Reading mutations in a nanobody against ribosome modulation factor

The starting design is a nanobody that rests its CDR2 and CDR3 loops against a mostly helical face of the target, ribosome modulation factor from Paenarthrobacter. All structures and binding outcomes here are computed, not measured.

Target: MSPTLSNAEILRCQQEGYNAYLEGKQPRACPYKLGTPEGEAMGDAWFRGYAASKTDRAKANKASEQTGSQ

Starting binder: QVQLQESGGGLVQAGDSLRLSCAASGRTSSIYTVGWFRQAPGKEREFVAGIILSLGFTHYADFVKGRFTISRDNVKNTVYLQMNSLKPEDTAVYYCAATNKFSFSINAEKYNYWGQGTQVTVSS

Backbone model:
């Protein structure tokens, strides 16, 4: 039975991943290690945030594409 | 639900290459990460490589040492494992597996969906 991350821990990891994309970091920047349930759960949250950030940026670029702001 | 079907296995000689395919069908929008596992006779199933589908981010087991490459074609809902410089030690049934998590796991029980497997046999 693996320990469950708190909602606060999940949100923190998601925000870290979201910000990592905005900062231009690559997916390998994820600090959470495979091999433990906690590390894998934190990694899941981090990559979800990273992917959401990428999606949000793509939508913003499409919305402003006639200005060329990206 | 999601169905996974592996193909591309066979009998080859040491040093040869093979490309395995894992075709996904059904509710493919519910899977985020695909992994390849292998199981040799008398051994436990072991992680080979994984890919996060939306990011193209990959991870490899240490024994791969650059010989295998995992890739994806999101239009065809297919994941590939290119296996180069094959050794007799690579002989195993190869399985693809999928999870609704964005994280890789070396633990097979973390994957929700499994294919039936494809045999790879490497003779010396």
């Amino acid at each position: 039975m693996s320990p469950t991350l708190s909602n606060a821990e999940i949100l923190r990891c998601q925000q870290e991943g979201y910000n990592a994309y905005l900062e231009g970091k690559q997916p390998r920047a994820c600090p959470y290690k495979l091999g433990t349930p906690e590390g894998e759960a934190m990694g899941d949250a981090w990559f979800r945030g990273y992917a959401a950030s990428k999606t949000d940026r793509a939508k913003a670029n499409k919305a402003s594409e006639q200005t060329g702001s990206q | 639900q999601v169905q996974l079907q592996e193909s591309g296995g066979g009998l080859v000689q040491a040093g040869d290459s093979l490309r395995l395919s894992c075709a996904a069908s059904g509710r493919t929008s519910s899977i985020y990460t695909v992994g390849w596992f292998r199981q040799a006779p008398g051994k436990e199933r072991e992680f080979v490589a994984g890919i996060i589908l939306s990011l193209g981010f990959t991870h490899y087991a240490d024994f791969v040492k650059g010989r295998f490459t995992i890739s994806r074609d999101n239009v065809k809902n297919t994941v590939y494992l290119q296996m180069n410089s094959l050794k007799p030690e690579d002989t195993a049934v190869y399985y693809c597996a999928a999870t609704n998590k964005f994280s890789f796991s070396i633990n097979a029980e973390k994957y929700n969906y499994w294919g039936q497997g494809t045999q790879v046999t490497v003779s010396s």

Numbering runs sequentially along each chain, without an antibody scheme. The binder's Ile52, Leu55, Phe57 and Phe102 cover the target's Phe47 and its neighbours, while binder Ser103 and Ser105 hydrogen-bond to target Glu40. Mutations are always in the binder. Each mutant is built on and compared with the reference, the best design so far.

Q: Binder Leu55 packs against target Tyr50 and Ala51. Binder Phe102 lies on target Phe47, Arg48 and Ala51, its backbone bonding to Asp44. Should L55E with F102E be considered a gain-of-binding mutant?

A: No, predicted binding falls sharply, and no reliable pose emerges. Burying two carboxylates against a largely nonpolar patch is probably costly.

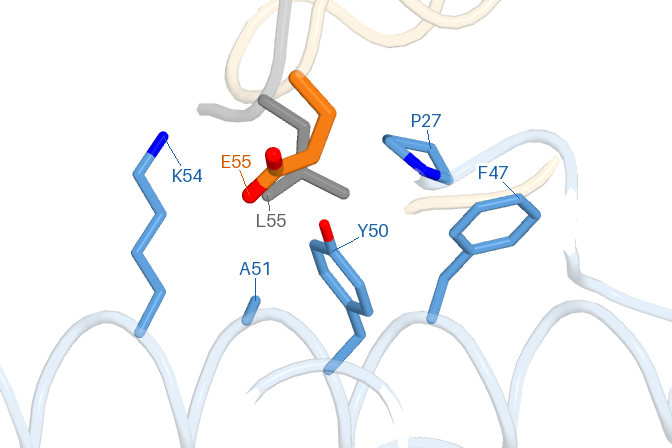
L55E near target Phe47, Tyr50 and Ala51, with the old side chain gray, the new one orange and target residues blue. In every panel, a dashed line is a polar contact in that particular model; the text follows the consensus of the predictions, so the two can differ.

Q: Binder Phe57 rests on target Pro27, Arg28 and Phe47, while binder Ile106 grazes Glu40. Do F57V and I106V do anything to binding at all?

A: Yes, they are predicted to weaken it, leaving the pose uncertain. Valine may be too short to span what the ring covers.

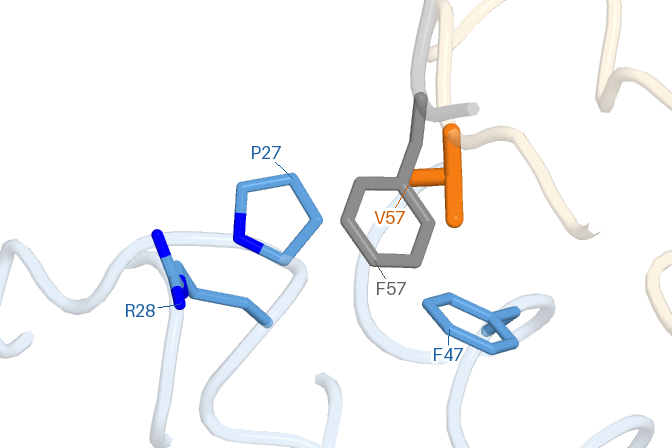
F57V beside target Pro27, Arg28 and Phe47.

Q: Binder His59 touches target Leu34, the backbone of binder Asn100 bonds to Arg48, and binder Ser105 bonds to Glu40. Briefly: H59V, N100L, S105N and binding?

A: They greatly impair it in the model, which finds no convincing placement. Losing the serine hydroxyl may matter, but the three effects cannot be separated.

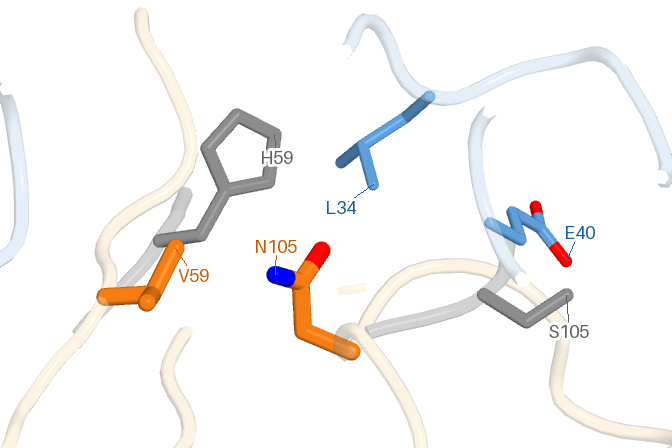
H59V and S105N with target Leu34 and Glu40.

Q: Binder Phe57 and Phe102 both lean on target Phe47. Do F57Y and F102N make the binder stick better?

A: No, predicted binding is worse and the pose unresolved. Tyrosine keeps a ring, so the small, polar asparagine is the likelier culprit.

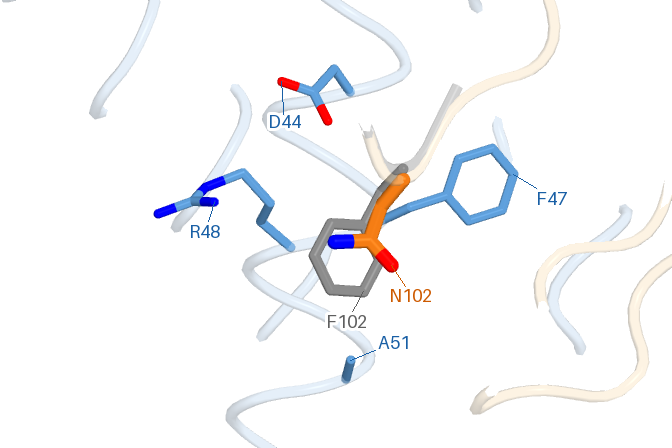
F102N among target Asp44, Phe47, Arg48 and Ala51.

Q: Binder Ile52 packs on target Phe47, and binder Ser103 sits against Asp44, bonding to the Glu40 backbone. Is I52S with S103F a gain-of-binding mutant?

A: No, it is expected to lose binding, and has no dependable pose. It plausibly gives up nonpolar cover at 52 and crowds the target helix at 103.

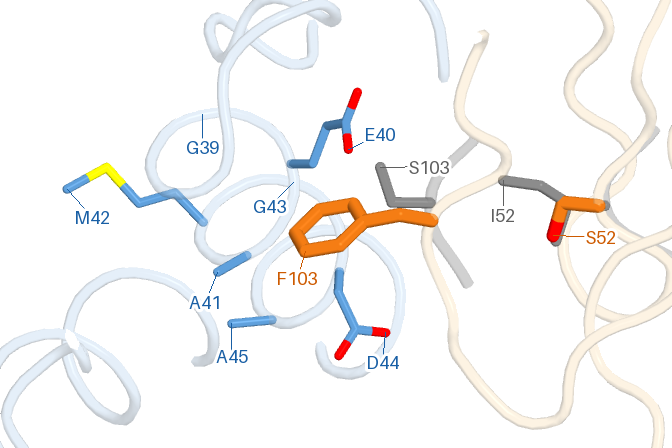
S103F and I52S overlaid on the reference pose, near target Glu40, Gly43 and Asp44.

Q: Binder Ile52 and Phe57 share target Phe47, and binder Ser105 engages Glu40. Do I52K, F57Y and S105K affect binding?

A: Yes, they weaken predicted binding severely, with no trustworthy pose. Lysine could pair with Glu40 in principle, but may be too long here, and a charge at 52 probably suits Phe47 poorly.

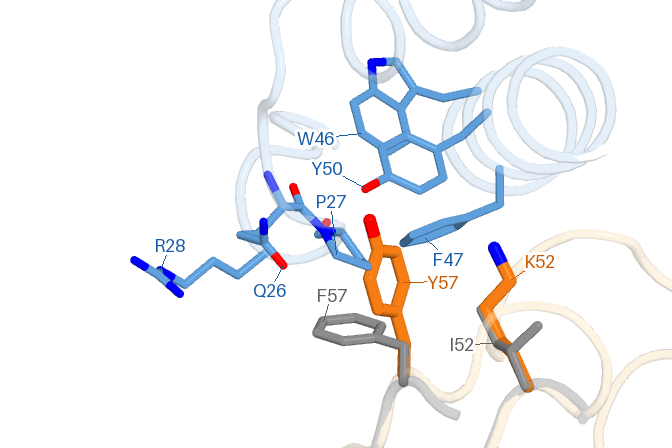
F57Y and I52K overlaid on the reference pose, near target Pro27, Arg28 and Phe47.

Q: Binder Phe57 covers target Pro27, Arg28 and Phe47, whereas binder Lys110 has no lasting contact. In short: F57Y, K110R and binding?

A: They improve predicted binding, and this mutant becomes the reference. Tyr57 keeps the same partners, while Arg110 packs on target Met1 and bonds to its backbone. Arginine's reach may help, though a chain end is often mobile and either mutation could be responsible.

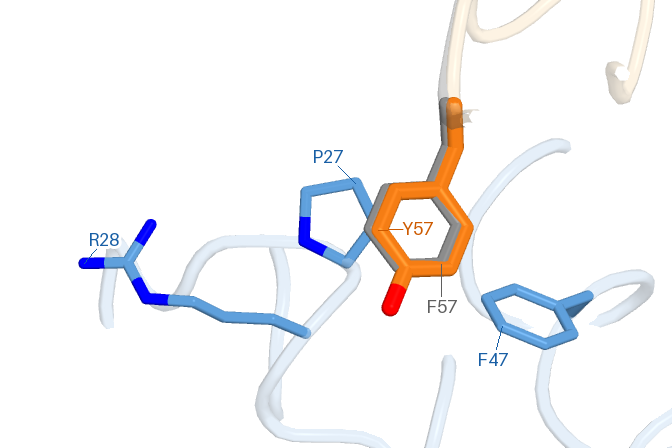
F57Y against target Pro27, Arg28 and Phe47.

Q: Binder Lys101 lies against target Asp44, close to the like-charged Arg48. Binder Phe102 covers Phe47, Arg48 and Ala51, and binder Phe104 touches Leu34. Do K101P, F102S and F104L make the binder hold on better?

A: No, computed binding is much worse. Pro101 has no stable contact and Ser102 only brushes target Asp44. Binder Leu104 and Ile106 pack on Leu34, but the hydrogen bonds of binder Asn100 and Ser103 disappear. Losing the ring and adding a rigid proline probably unseat CDR3.

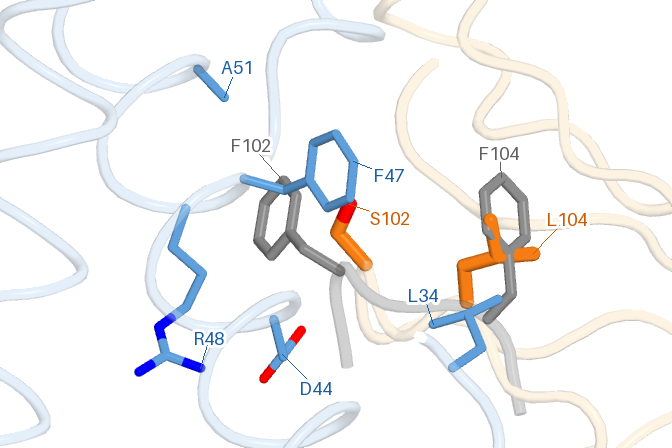
F102S and F104L with target Leu34, Asp44, Phe47 and Arg48.

Q: Binder Phe102 sits over target Phe47, Arg48 and Ala51, and binder Arg110 holds Met1. Does F102Y with R110I count as a gain-of-binding mutant?

A: No, it loses binding in the prediction. Tyr102 keeps phenylalanine's contacts, while Ile110 makes no steady ones. That points toward the missing arginine, although the added hydroxyl could also cost something.

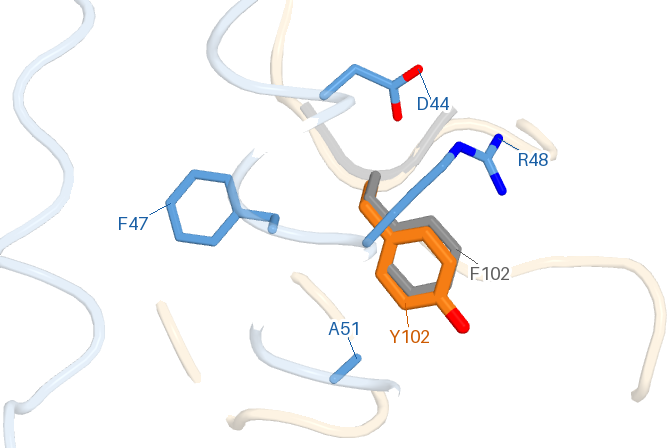
F102Y beside target Asp44, Phe47, Arg48 and Ala51.

Q: Binder Lys101 and Phe102 both meet target Asp44, and binder Phe104 rests on Leu34. Do K101R, F102H and F104R change binding at all?

A: Yes, they are predicted to strengthen it, giving a new reference. Arg104 packs on target Leu34 and Phe47 and bonds to the Tyr32 backbone. His102 keeps the ring's packing without the backbone bond to Asp44, which Arg101 only skims.

Elsewhere, binder Ser103 switches its bond from Glu40 to Asp44, binder Ser54 gains a backbone bond to Lys54, and binder Arg110 forms a salt bridge with Glu40. The binder's His59 contact and Asn100 bond are lost. Arginine may suit 104 because it both packs and donates hydrogen bonds, but the three mutations share the credit.

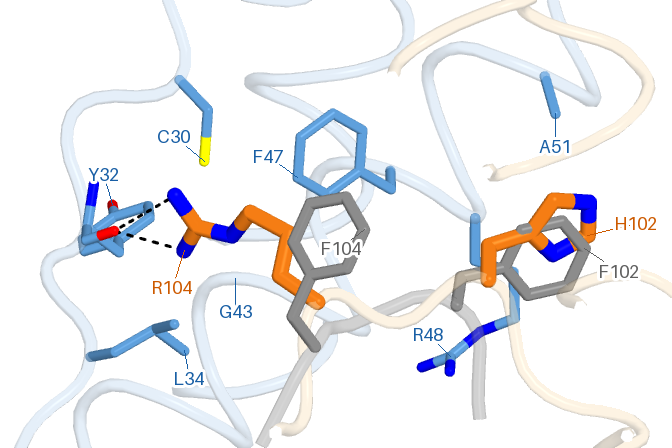
F102H and F104R among target Tyr32, Leu34, Phe47 and Arg48.

Q: Binder His102 packs on target Phe47, Arg48 and Ala51, and binder Arg104 reaches the Tyr32 backbone. Briefly: H102E, R104K and binding?

A: They badly impair modelled binding, and no clear pose remains. Glutamate lacks a ring, and lysine keeps the charge without arginine's flat, multi-donor tip, so both may contribute.

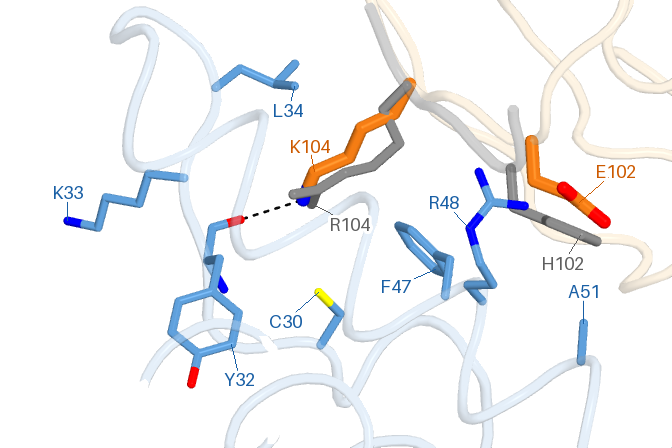
R104K and H102E near target Tyr32, Leu34, Phe47 and Arg48.

Q: Binder Ser54 bonds through its backbone to target Lys54, binder Ser103 bonds to Asp44, and binder Arg104 to Tyr32. Do S54E, S103T and R104F make the binder stick better?

A: No, predicted binding is far worse, without a credible pose. Phenylalanine occupied 104 originally, but its side chain cannot supply the hydrogen bond on which the rearranged interface may depend.

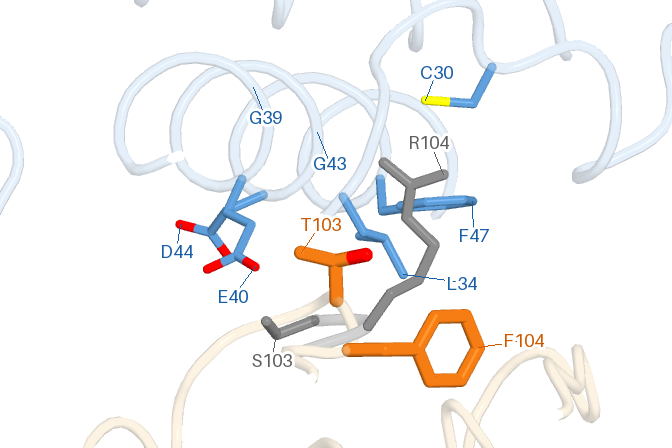
R104F and S103T near target Leu34, Glu40, Asp44 and Phe47.

Q: Binder Ser54 and Ser103 bond to target Lys54 and Asp44, respectively. Should S54E with S103T, on their own, be considered a gain-of-binding mutant?

A: Yes, it gains predicted binding and becomes the reference. Both bonds persist, so the contacts leave the gain unexplained. Glutamate may benefit from the nearby lysine's charge, and threonine may steady the loop. This mutant differs from the previous one only at 104, which pins that loss on R104F.

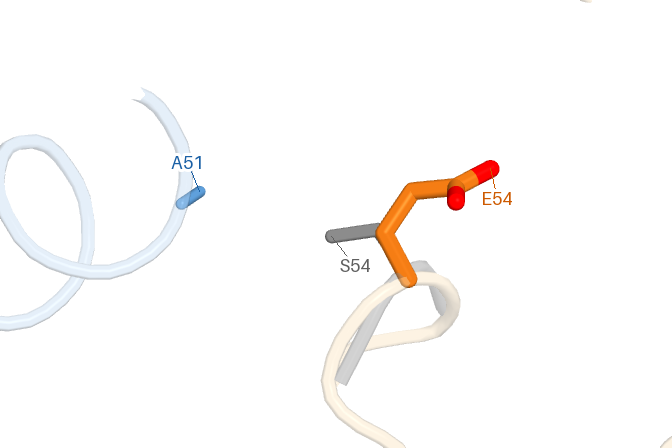
S54E near target Ala51.

Q: Binder Leu55 now packs on target Phe47, Tyr50 and Ala51, and binder Arg104 on Leu34 and Phe47. Do L55Y and R104I do anything to binding?

A: Yes, they are expected to weaken it greatly, and the pose is unreliable. Isoleucine cannot replace arginine's bond to Tyr32, and tyrosine may overfill the leucine's site.

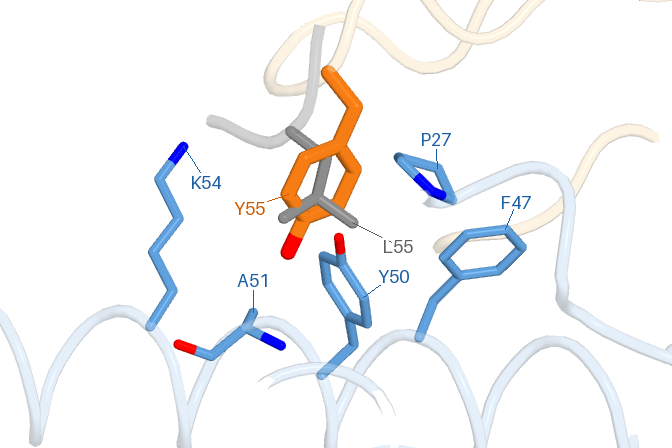
L55Y beside target Phe47, Tyr50 and Ala51.

Q: Binder Tyr57 lies on target Pro27, Arg28 and Phe47, and binder Arg104 bonds to Tyr32. In brief: Y57I, R104F and binding?

A: They impair it heavily in the calculation, with no settled pose. R104F has already proved damaging, so the cost of losing the ring at 57 is unclear.

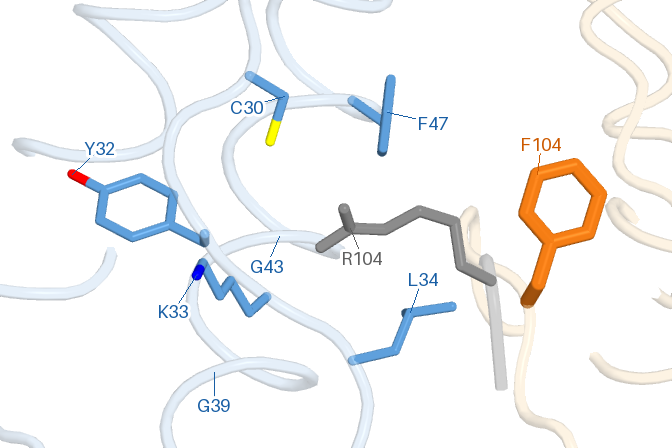
R104F near target Tyr32, Leu34 and Phe47.

Q: Binder Tyr57 and His102 flank target Phe47, and binder Ser105 bonds to Glu40. Do Y57N, H102S and S105Y make the binder stick better?

A: No, predicted binding drops steeply, and no firm pose is found. Removing two rings probably strips the packing around Phe47, while tyrosine may be too bulky at 105.

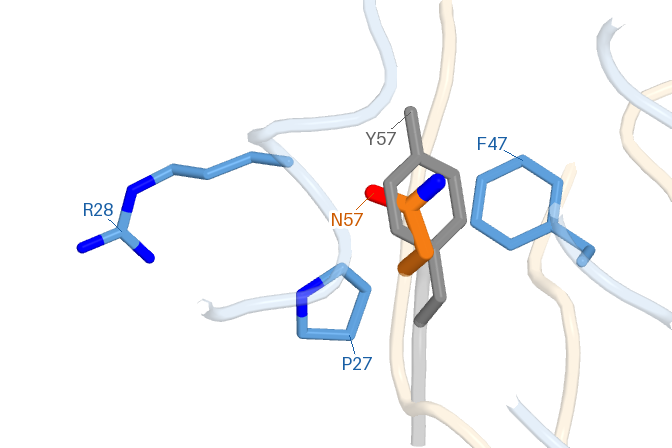
Y57N beside target Pro27, Arg28 and Phe47.

The best design overall carries S54E, F57Y, K101R, F102H, S103T, F104R and K110R. It is predicted to bind far better than the start, with moderate confidence in its modelled interface.

Final binder: QVQLQESGGGLVQAGDSLRLSCAASGRTSSIYTVGWFRQAPGKEREFVAGIILELGYTHYADFVKGRFTISRDNVKNTVYLQMNSLKPEDTAVYYCAATNRHTRSINAERYNYWGQGTQVTVSS

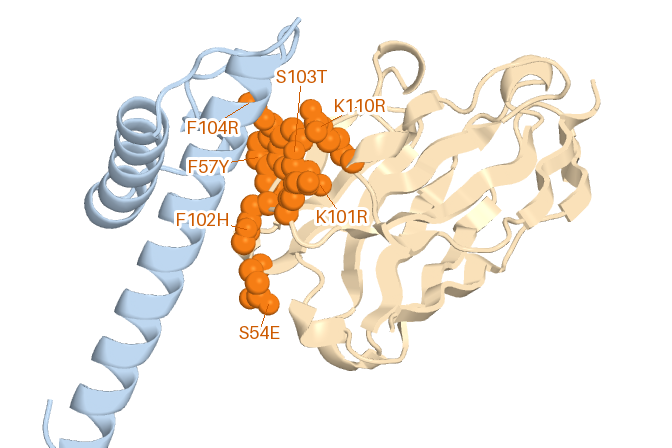
The final complex, with the target pale blue, the binder pale orange and side chains that differ from the start as orange spheres.

The predictions favor a binder that surrounds target Phe47, with aliphatic side chains at binder positions 52 and 55 and rings at 57 and 102, here tyrosine and histidine. They favor arginine at 104 to reach the target's Tyr32 backbone, small hydroxyl side chains at 103 and 105 for Asp44 and Glu40, and arginine at 110 to pair with Glu40. Glutamate fits at 54, near target Lys54.

They disfavor charges at 52 or 55, losing either ring, bulk at 103 or 105, and replacing Arg104 once the interface has formed around it. Only that last warning rests on an isolated mutation, R104F; the others are inferred from mutations made together.